Researcher: An isoleucine at the very end of the target chain marks this site. The target is a bacterial TusA family sulfurtransferase, and the binder is an antibody Fv.

Target: MADYFLDITDKMCPMTFVKTKLLLERMAHGETAEVRLRAGEPLENVPRSLREMGQEIIGTQQENEGIWRLIVRKITI

Starting design: VH: EVQLVQSGAEVKKPGESLKISCKGSGYTFTDYFIGWVRQMPGKGLEWMGIIAIKYSRTRYSPSFQGQVTISADKSITTAYLQWSSLKASDTAMYYCARVHSRRSLELGYWGQGTLVTVSS VL: DIVMTQTPLSSPVTLGQPASISCRSSQSLVRSNGNKYLSWLQQRPGQPPRLLIYKVSNRASGVPDRFSGSGAGTDFTLKISRVEAEDVGVYYCMQDFQPPLTFGGGTKVEIK

Predicted structure:
């Protein structure tokens, strides 16, 4: 479904953001990524940082207790 | 029907300012991007830059960064390309093109072009 | 910047015969997920460009099926199976793999 997958459930700030940013740098405009992350600080900070970078958050979905999946579309502009 | 209608031809002198327009219709203007392309007389195509209308964010080709300003007015569904001080080397045809927001950066719909002539 | 090199510069073709235009990029236009980022544009005399082919092989709306695109990696081809009078013009390849978007130098197709 998504063009890319990133699991950062074993990472903490700032590594969650760094890994996500590095993935986005490899993506072309309009491509999507599924980012698997922990509830709490990552779920607050990663989506906020992505929106600040101008990326599109298509959706969020809880996978299980404490784990979320974020769908992001790359906007290169 | 998707249309991009550009402002008319311009004859200018070096040092003058200029703002040309590209009006979109037949679609939701803020859901798309507008790119600008230069074609110098007898030459090929050069990508100048692009604006993401919804966010008013711009990205310029390095060759044009600092040379032009790209902007838009959502209320009248119009994008702009602007020079503060024209040079004779700015003589060219300028096209706007619509970019699909959810696919690659294809230049899918094009305006008719605006001829800019800069001469003493 | 990704350099796009087109050949030939000019392609005189007898009406009803095929034409083939090549485009080479200075780096791969294929992402790791298999998506490919090469388009073809047609510019008829005195007209703005129009999109013919996107993502290597997909015809844009209203483009006749005599136009086809192929290729992978760094080598791409536009073919016109039977050239018609209205096909006269300049054809450009364009990469949308990454900004800045860059174009090939163009190939003029004309009837000989």
């Amino acid at each position: 479904m998504a063009d890319y997958f990133l699991d950062i459930t074993d990472k903490m700030c700032p590594m969650t953001f760094v890994k996500t940013k590095l993935l986005l740098e490899r993506m072309a405009h309009g491509e999507t990524a599924e980012v698997r992350l922990r509830a709490g600080e990552p779920l607050e900070n990663v989506p906020r940082s992505l929106r600040e970078m101008g990326q599109e958050i298509i959706g969020t979905q809880q996978e299980n207790e404490g784990i979320w999946r974020l769908i992001v579309r790359k906007i290169t502009i | 029907e998707v249309q991009l209608v550009q402002s008319g031809a311009e004859v200018k002198k070096p040092g003058e300012s200029l703002k040309i327009s590209c009006k979109g219709s037949g679609y939701t203007f803020t859901d798309y991007f507008i790119g600008w392309v230069r074609q110098m007389p007898g030459k090929g195509l050069e990508w100048m830059g692009i604006i993401a209308i919804k966010y008013s964010r711009t990205r310029y080709s390095p060759s044009f960064q600092g040379q032009v300003t790209i902007s838009a007015d959502k209320s009248i569904t119009t994008a702009y390309l602007q020079w503060s001080s024209l040079k004779a080397s700015d003589t060219a045809m300028y096209y706007c093109a619509r970019v699909h927001s959810r696919r690659s950066l294809e230049l899918g719909y094009w305006g008719q072009g605006t001829l800019v002539t800069v001469s003493s | 910047d990704i350099v796009m090199t087109q050949t030939p510069l000019s392609s005189p073709v007898t009406l009803g015969q095929p034409a083939s235009i090549s485009c080479r990029s200075s780096q791969s236009l294929v992402r790791s997920n298999g998506n490919k980022y090469l388009s073809w544009l047609q510019q008829r005399p005195g007209q703005p460009p129009r999109l013919l082919i996107y993502k290597v092989s997909n015809r844009a709306s209203g483009v006749p099926d005599r136009f086809s695109g192929s290729g992978a990696g760094t080598d791409f081809t536009l073919k016109i199976s039977r050239v018609e009078a209205e096909d006269v013009g300049v054809y450009y390849c364009m990469q949308d793999f990454q900004p800045p978007l860059t174009f090939g130098g163009g190939t003029k197709v004309e009837i000989k």

Modeller: Structures and outcomes here are computed, not measured, with each effect resting on how a prediction rates the interface. Numbering is sequential along each chain. Binder residues are marked heavy or light; the rest belong to the target.

Researcher: What does the first step, heavy F33I in CDR-H1, do?

Modeller: It gives a predicted loss. In the parent, the best design so far, the phenyl ring lies against target H29 and I77. Isoleucine may fit there poorly, but the variant has no reliable placement to inspect.

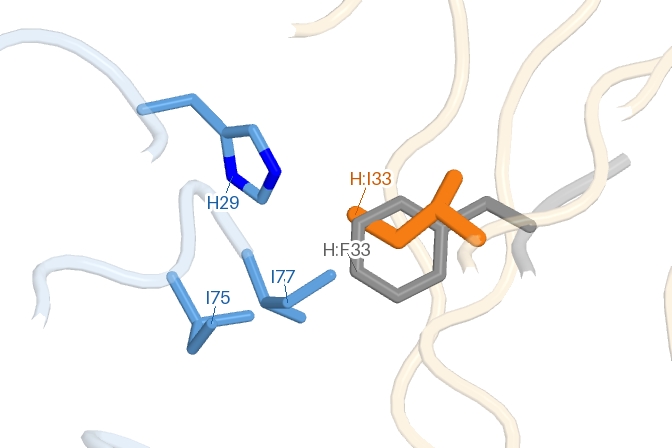
Heavy F33I near H29, I75 and I77, with the old side chain gray, the new orange and target residues blue. Each close-up shows one of several predicted models, with close polar atoms joined by dashes; only those that persist from model to model count as bonds in the text.

Researcher: And light R31D, in CDR-L1?

Modeller: A large predicted loss. Arginine hydrogen-bonds to the R26 backbone and rests on R26 and A28. Aspartate is shorter and cannot donate that bond, which may explain why no clear binding mode emerges.

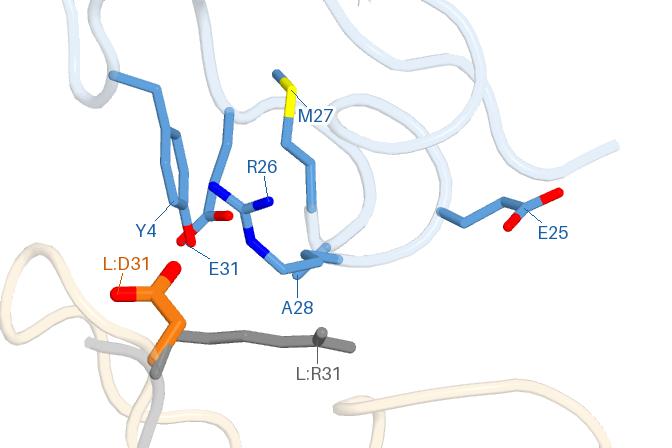
Light R31D, overlaid near target R26 and A28.

Researcher: What about heavy T58M/L105F?

Modeller: The pair brings a predicted loss. Heavy T58 in CDR-H2 only grazes I77, while heavy L105 in CDR-H3 sits against H29. Extra bulk could crowd the site, but the new geometry is uncertain and neither edit is isolated.

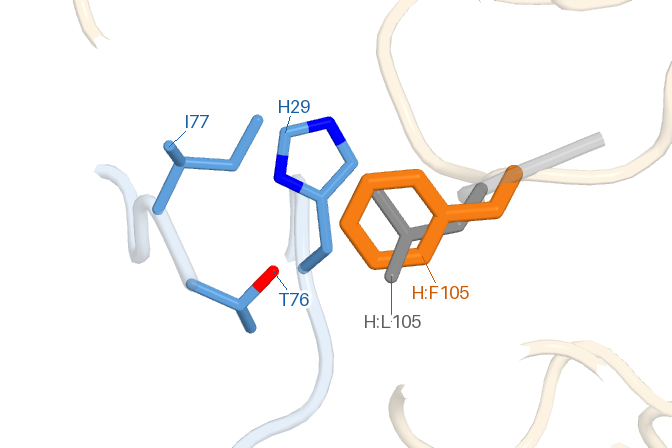
Heavy L105F beside target H29, T76 and I77.

Researcher: How does light R31E fare?

Modeller: The predicted loss is large, with no dependable pose. Glutamate reaches further than aspartate yet still cannot replace arginine's bond to R26. Both acids may also be repelled by nearby target E31.

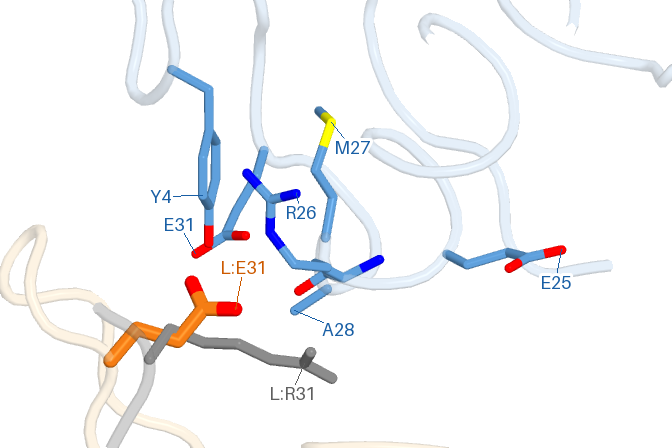
Light R31E, overlaid near target R26, A28 and E31.

Researcher: And light R31H?

Modeller: A predicted gain, making this the parent. Histidine settles against M27 and A28, suggesting that a compact ring suits this patch. The heavy chain adjusts too: heavy K54 forms a salt bridge with E56, heavy Y55 meets E56, and heavy R103 pairs with D3. Meanwhile, the backbones of heavy S101 and heavy R103 lose their bonds to H29, and heavy R102 stops packing against R73.

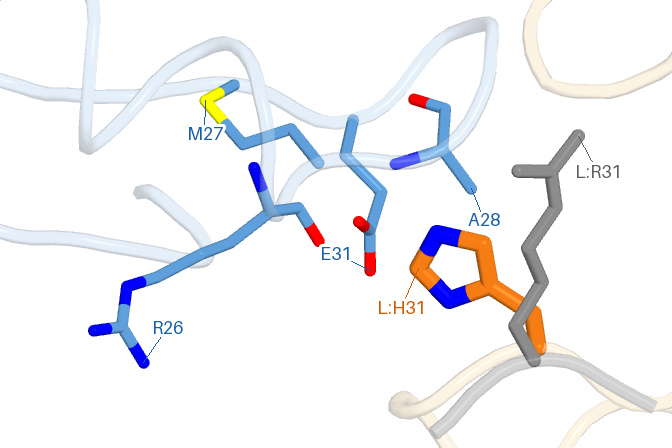
Light R31H, overlaid near target R26, M27 and A28.

Researcher: What comes of heavy Y55L, in CDR-H2?

Modeller: It yields a predicted gain and is carried forward. Leucine keeps tyrosine's contact with E56 and also reaches I75. That added hydrophobic packing plausibly outweighs losing the hydrogen bond from heavy R59 to the T76 backbone.

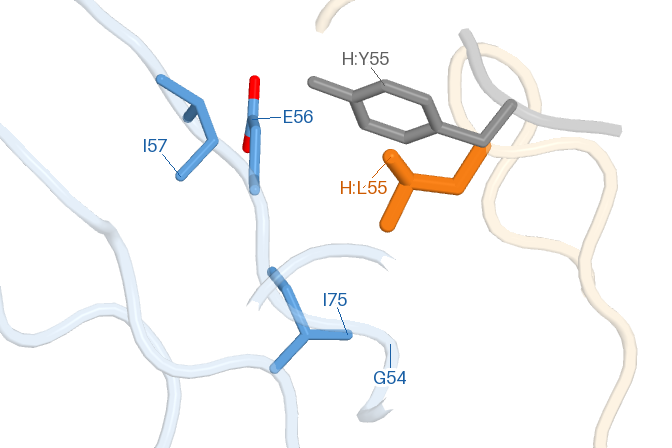
Heavy Y55L beside target E56 and I75.

Researcher: Heavy R59H, in the same loop?

Modeller: That is a large predicted loss. Histidine still touches I77, as arginine does, but the pose shifts, and light H31 loses a hydrogen bond it makes to the R26 backbone in this parent. The long arginine may help orient the whole Fv.

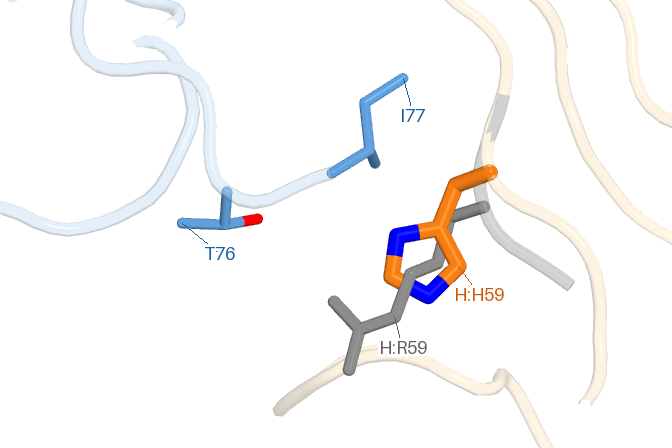
Heavy R59H beside target T76 and I77.

Researcher: And heavy R59L?

Modeller: Again a large predicted loss, now without a trustworthy pose. Leucine is a natural partner for I77, so arginine probably offers more than nonpolar contact, perhaps reach or charge near the target's terminal carboxylate.

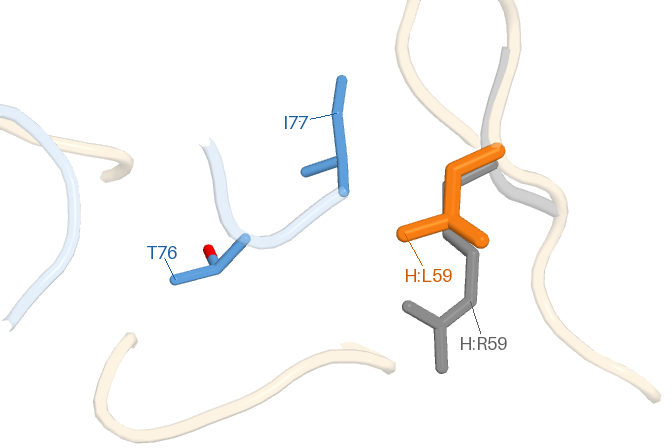
Heavy R59L, overlaid near target T76 and I77.

Researcher: What happens with heavy F33Y/light P99L?

Modeller: Together they cause a large predicted loss. The parent's heavy F33 contacts H29, I75 and I77, and light P99 in CDR-L3 brushes T76 and I77. The added hydroxyl or the removal of proline's rigidity could be responsible; the unsettled structure cannot say which.

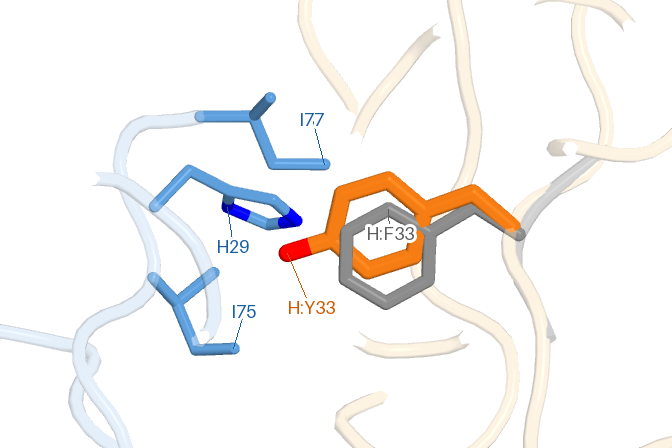
Heavy F33Y, overlaid near target H29, I75 and I77.

Researcher: And heavy I50N/L105D?

Modeller: This step ends in a large predicted loss. Both original side chains lie against I77, and heavy L105 also meets H29. Polar replacements presumably spoil the hydrophobic surroundings of I77, though no firm pose results and their effects cannot be separated.

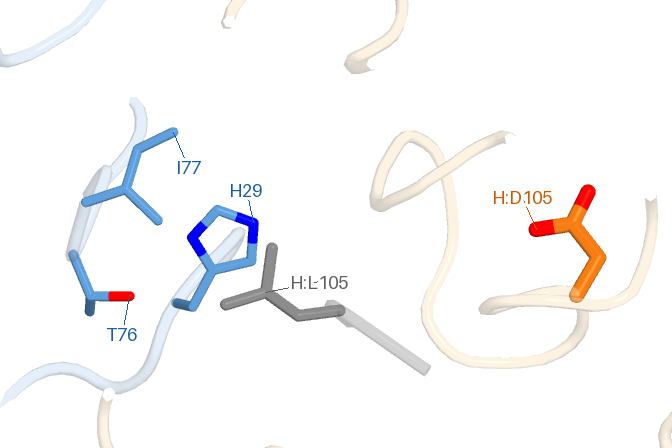
Heavy L105D, overlaid near target H29 and I77.

Researcher: What does heavy F33D do?

Modeller: The prediction is essentially unchanged, so the parent stays. Aspartate gives up I75 but keeps I77 and hydrogen-bonds to H29, while heavy R59 regains its bond to the T76 backbone. Polar contacts apparently compensate for the missing ring.

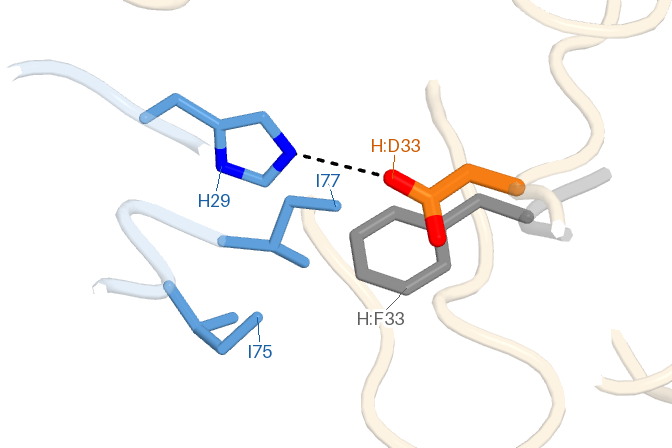
Heavy F33D beside target H29, I75 and I77.

Researcher: Light Y37F, in CDR-L1?

Modeller: A predicted loss follows. Either ring only skims A28, but without the hydroxyl, the bond from light H31 to the R26 backbone disappears. Tyrosine may help position its neighbour.

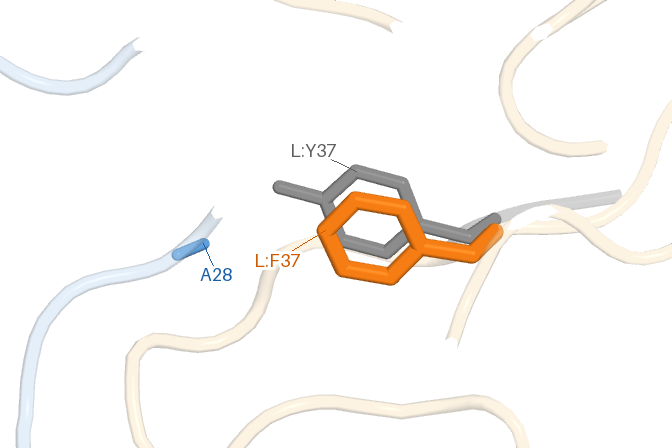
Light Y37F beside target A28.

Researcher: How about light P99Q?

Modeller: It produces a large predicted loss. Proline's faint contact with T76 goes and that with I77 remains, while heavy R59 recovers its T76 backbone bond. These contacts do not explain so large a drop.

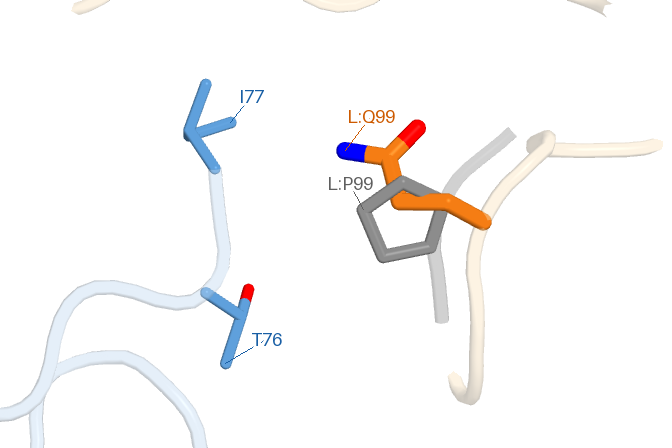
Light P99Q beside target T76 and I77.

Researcher: And light H31F?

Modeller: The result is a predicted loss. Phenylalanine covers R26, M27 and A28 but cannot make histidine's hydrogen bonds to the R26 and A28 backbones. New bonds from light S32 to the R26 backbone and heavy R59 to the T76 backbone seem insufficient compensation.

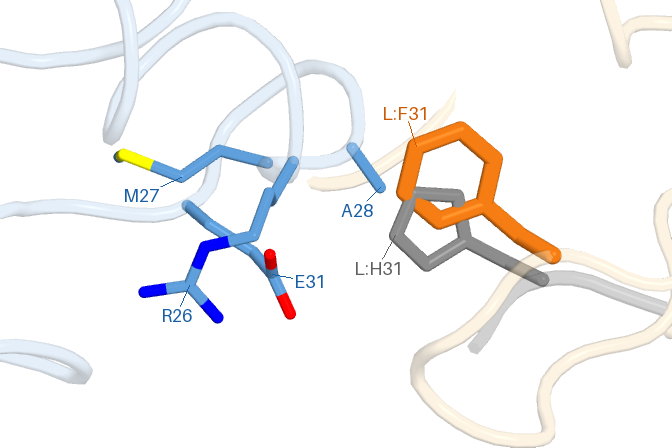
Light H31F beside target R26, M27 and A28.

Researcher: What about heavy R57F/light S32D?

Modeller: A large predicted loss, leaving the placement uncertain. Heavy R57 in CDR-H2 donates hydrogen bonds to the G54 and I77 backbones, which phenylalanine cannot do. Light S32 merely grazes R26, but a new charge there could also contribute.

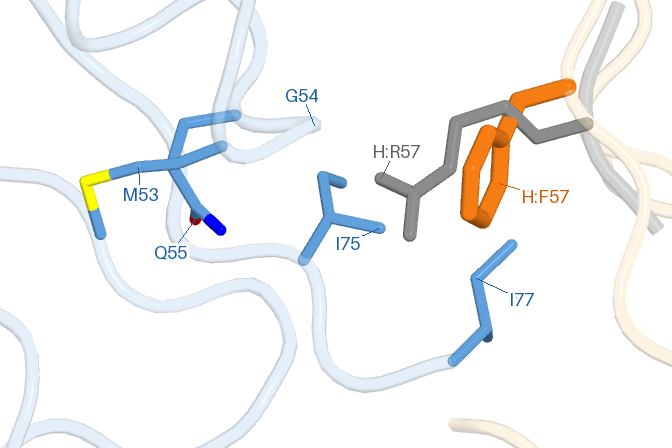
Heavy R57F beside target G54 and I77.

Researcher: Heavy I51V, in CDR-H2?

Modeller: It comes out about level and is not kept. The shorter valine drops a marginal contact with I77. Light H31 also loses its R26 bond, so that bond alone probably does not explain the earlier losses.

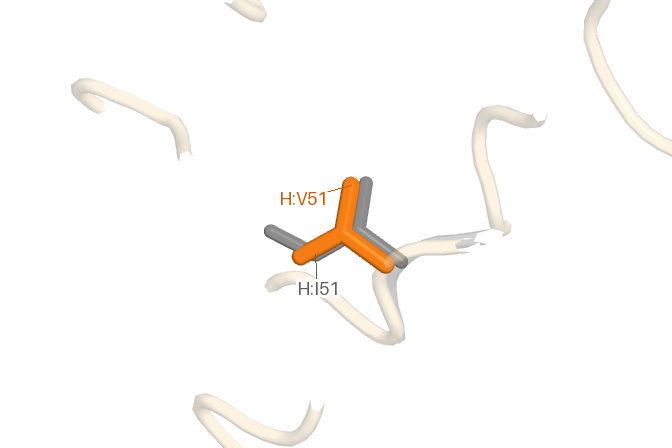
Heavy I51V, with no target residue close enough to draw.

Researcher: And heavy F33L/R102K?

Modeller: This pair earns a predicted gain and becomes the parent. Leucine keeps H29 and I77 while releasing I75. In CDR-H3, heavy R102 sits near the like charge of R73, whereas lysine lightly touches H29 and G30. Eased repulsion is plausible, but neither edit can be credited alone. Light P99 now rests on T76, while heavy R57 loses its I77 bond and heavy L105 its I77 packing.

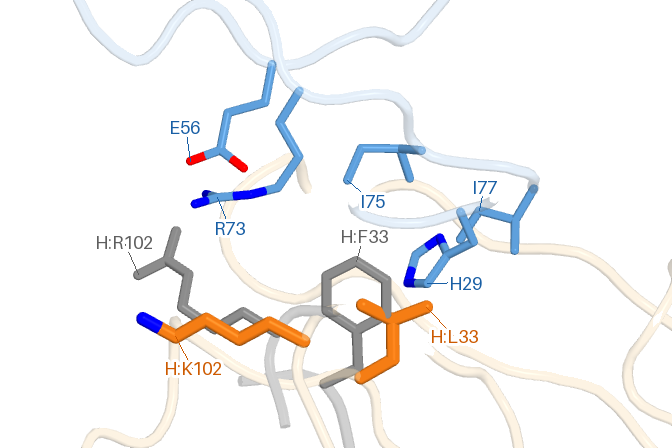
Heavy F33L/R102K beside target H29, R73 and I77.

Researcher: What does heavy S101T/K102L give?

Modeller: A large predicted loss, with no credible pose. Heavy S101 has no persistent target contact and heavy K102 only brushes H29 and G30, so contacts explain little. The shape or charge of CDR-H3 may matter.

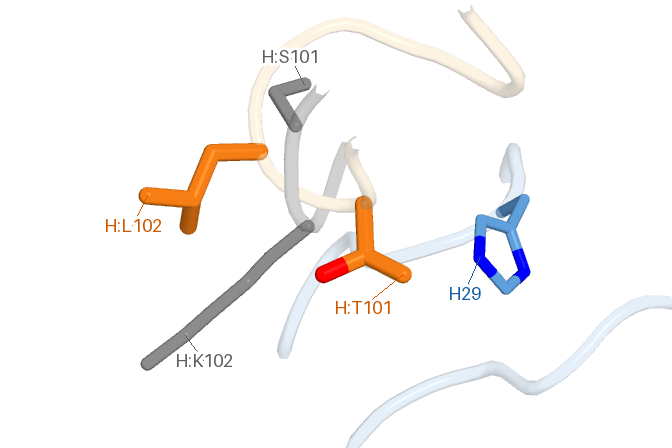
Heavy S101T/K102L, overlaid near target H29.

Researcher: Which design is best overall?

Modeller: The one carrying light R31H and heavy F33L/Y55L/R102K. It shows a large predicted gain over the start, with moderate confidence in the modelled interface.

Its sequence is: VH: EVQLVQSGAEVKKPGESLKISCKGSGYTFTDYLIGWVRQMPGKGLEWMGIIAIKLSRTRYSPSFQGQVTISADKSITTAYLQWSSLKASDTAMYYCARVHSKRSLELGYWGQGTLVTVSS VL: DIVMTQTPLSSPVTLGQPASISCRSSQSLVHSNGNKYLSWLQQRPGQPPRLLIYKVSNRASGVPDRFSGSGAGTDFTLKISRVEAEDVGVYYCMQDFQPPLTFGGGTKVEIK

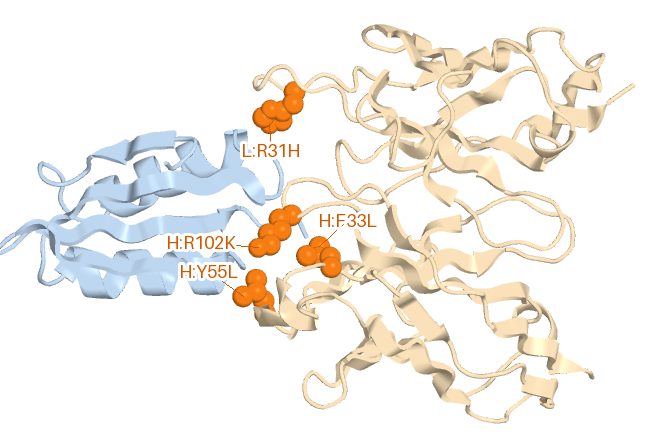
The final complex, with the target pale blue, the binder pale orange and changed side chains as orange spheres.

Researcher: So what does this target want from a binder?

Modeller: The predictions favor surrounding I77 with nonpolar heavy L33, I50 and A52 and the long side chain of heavy R59. Heavy L33 and heavy L105 cover H29, although position 33 also tolerates a hydrogen-bonding aspartate. They favor leucine at heavy 55 to reach I75, positive heavy K54 and heavy R103 opposite E56 and D3, and heavy R57 against G54. On the light chain, they prefer histidine at 31, which both packs and hydrogen-bonds along target R26 to A28, with light N33 bonding to E31.

They argue against acids at light 31, isoleucine at heavy 33, making heavy 50 and 105 polar together, and replacing heavy R59. Light Y37 and light P99 are also best retained, however modest their direct contacts look.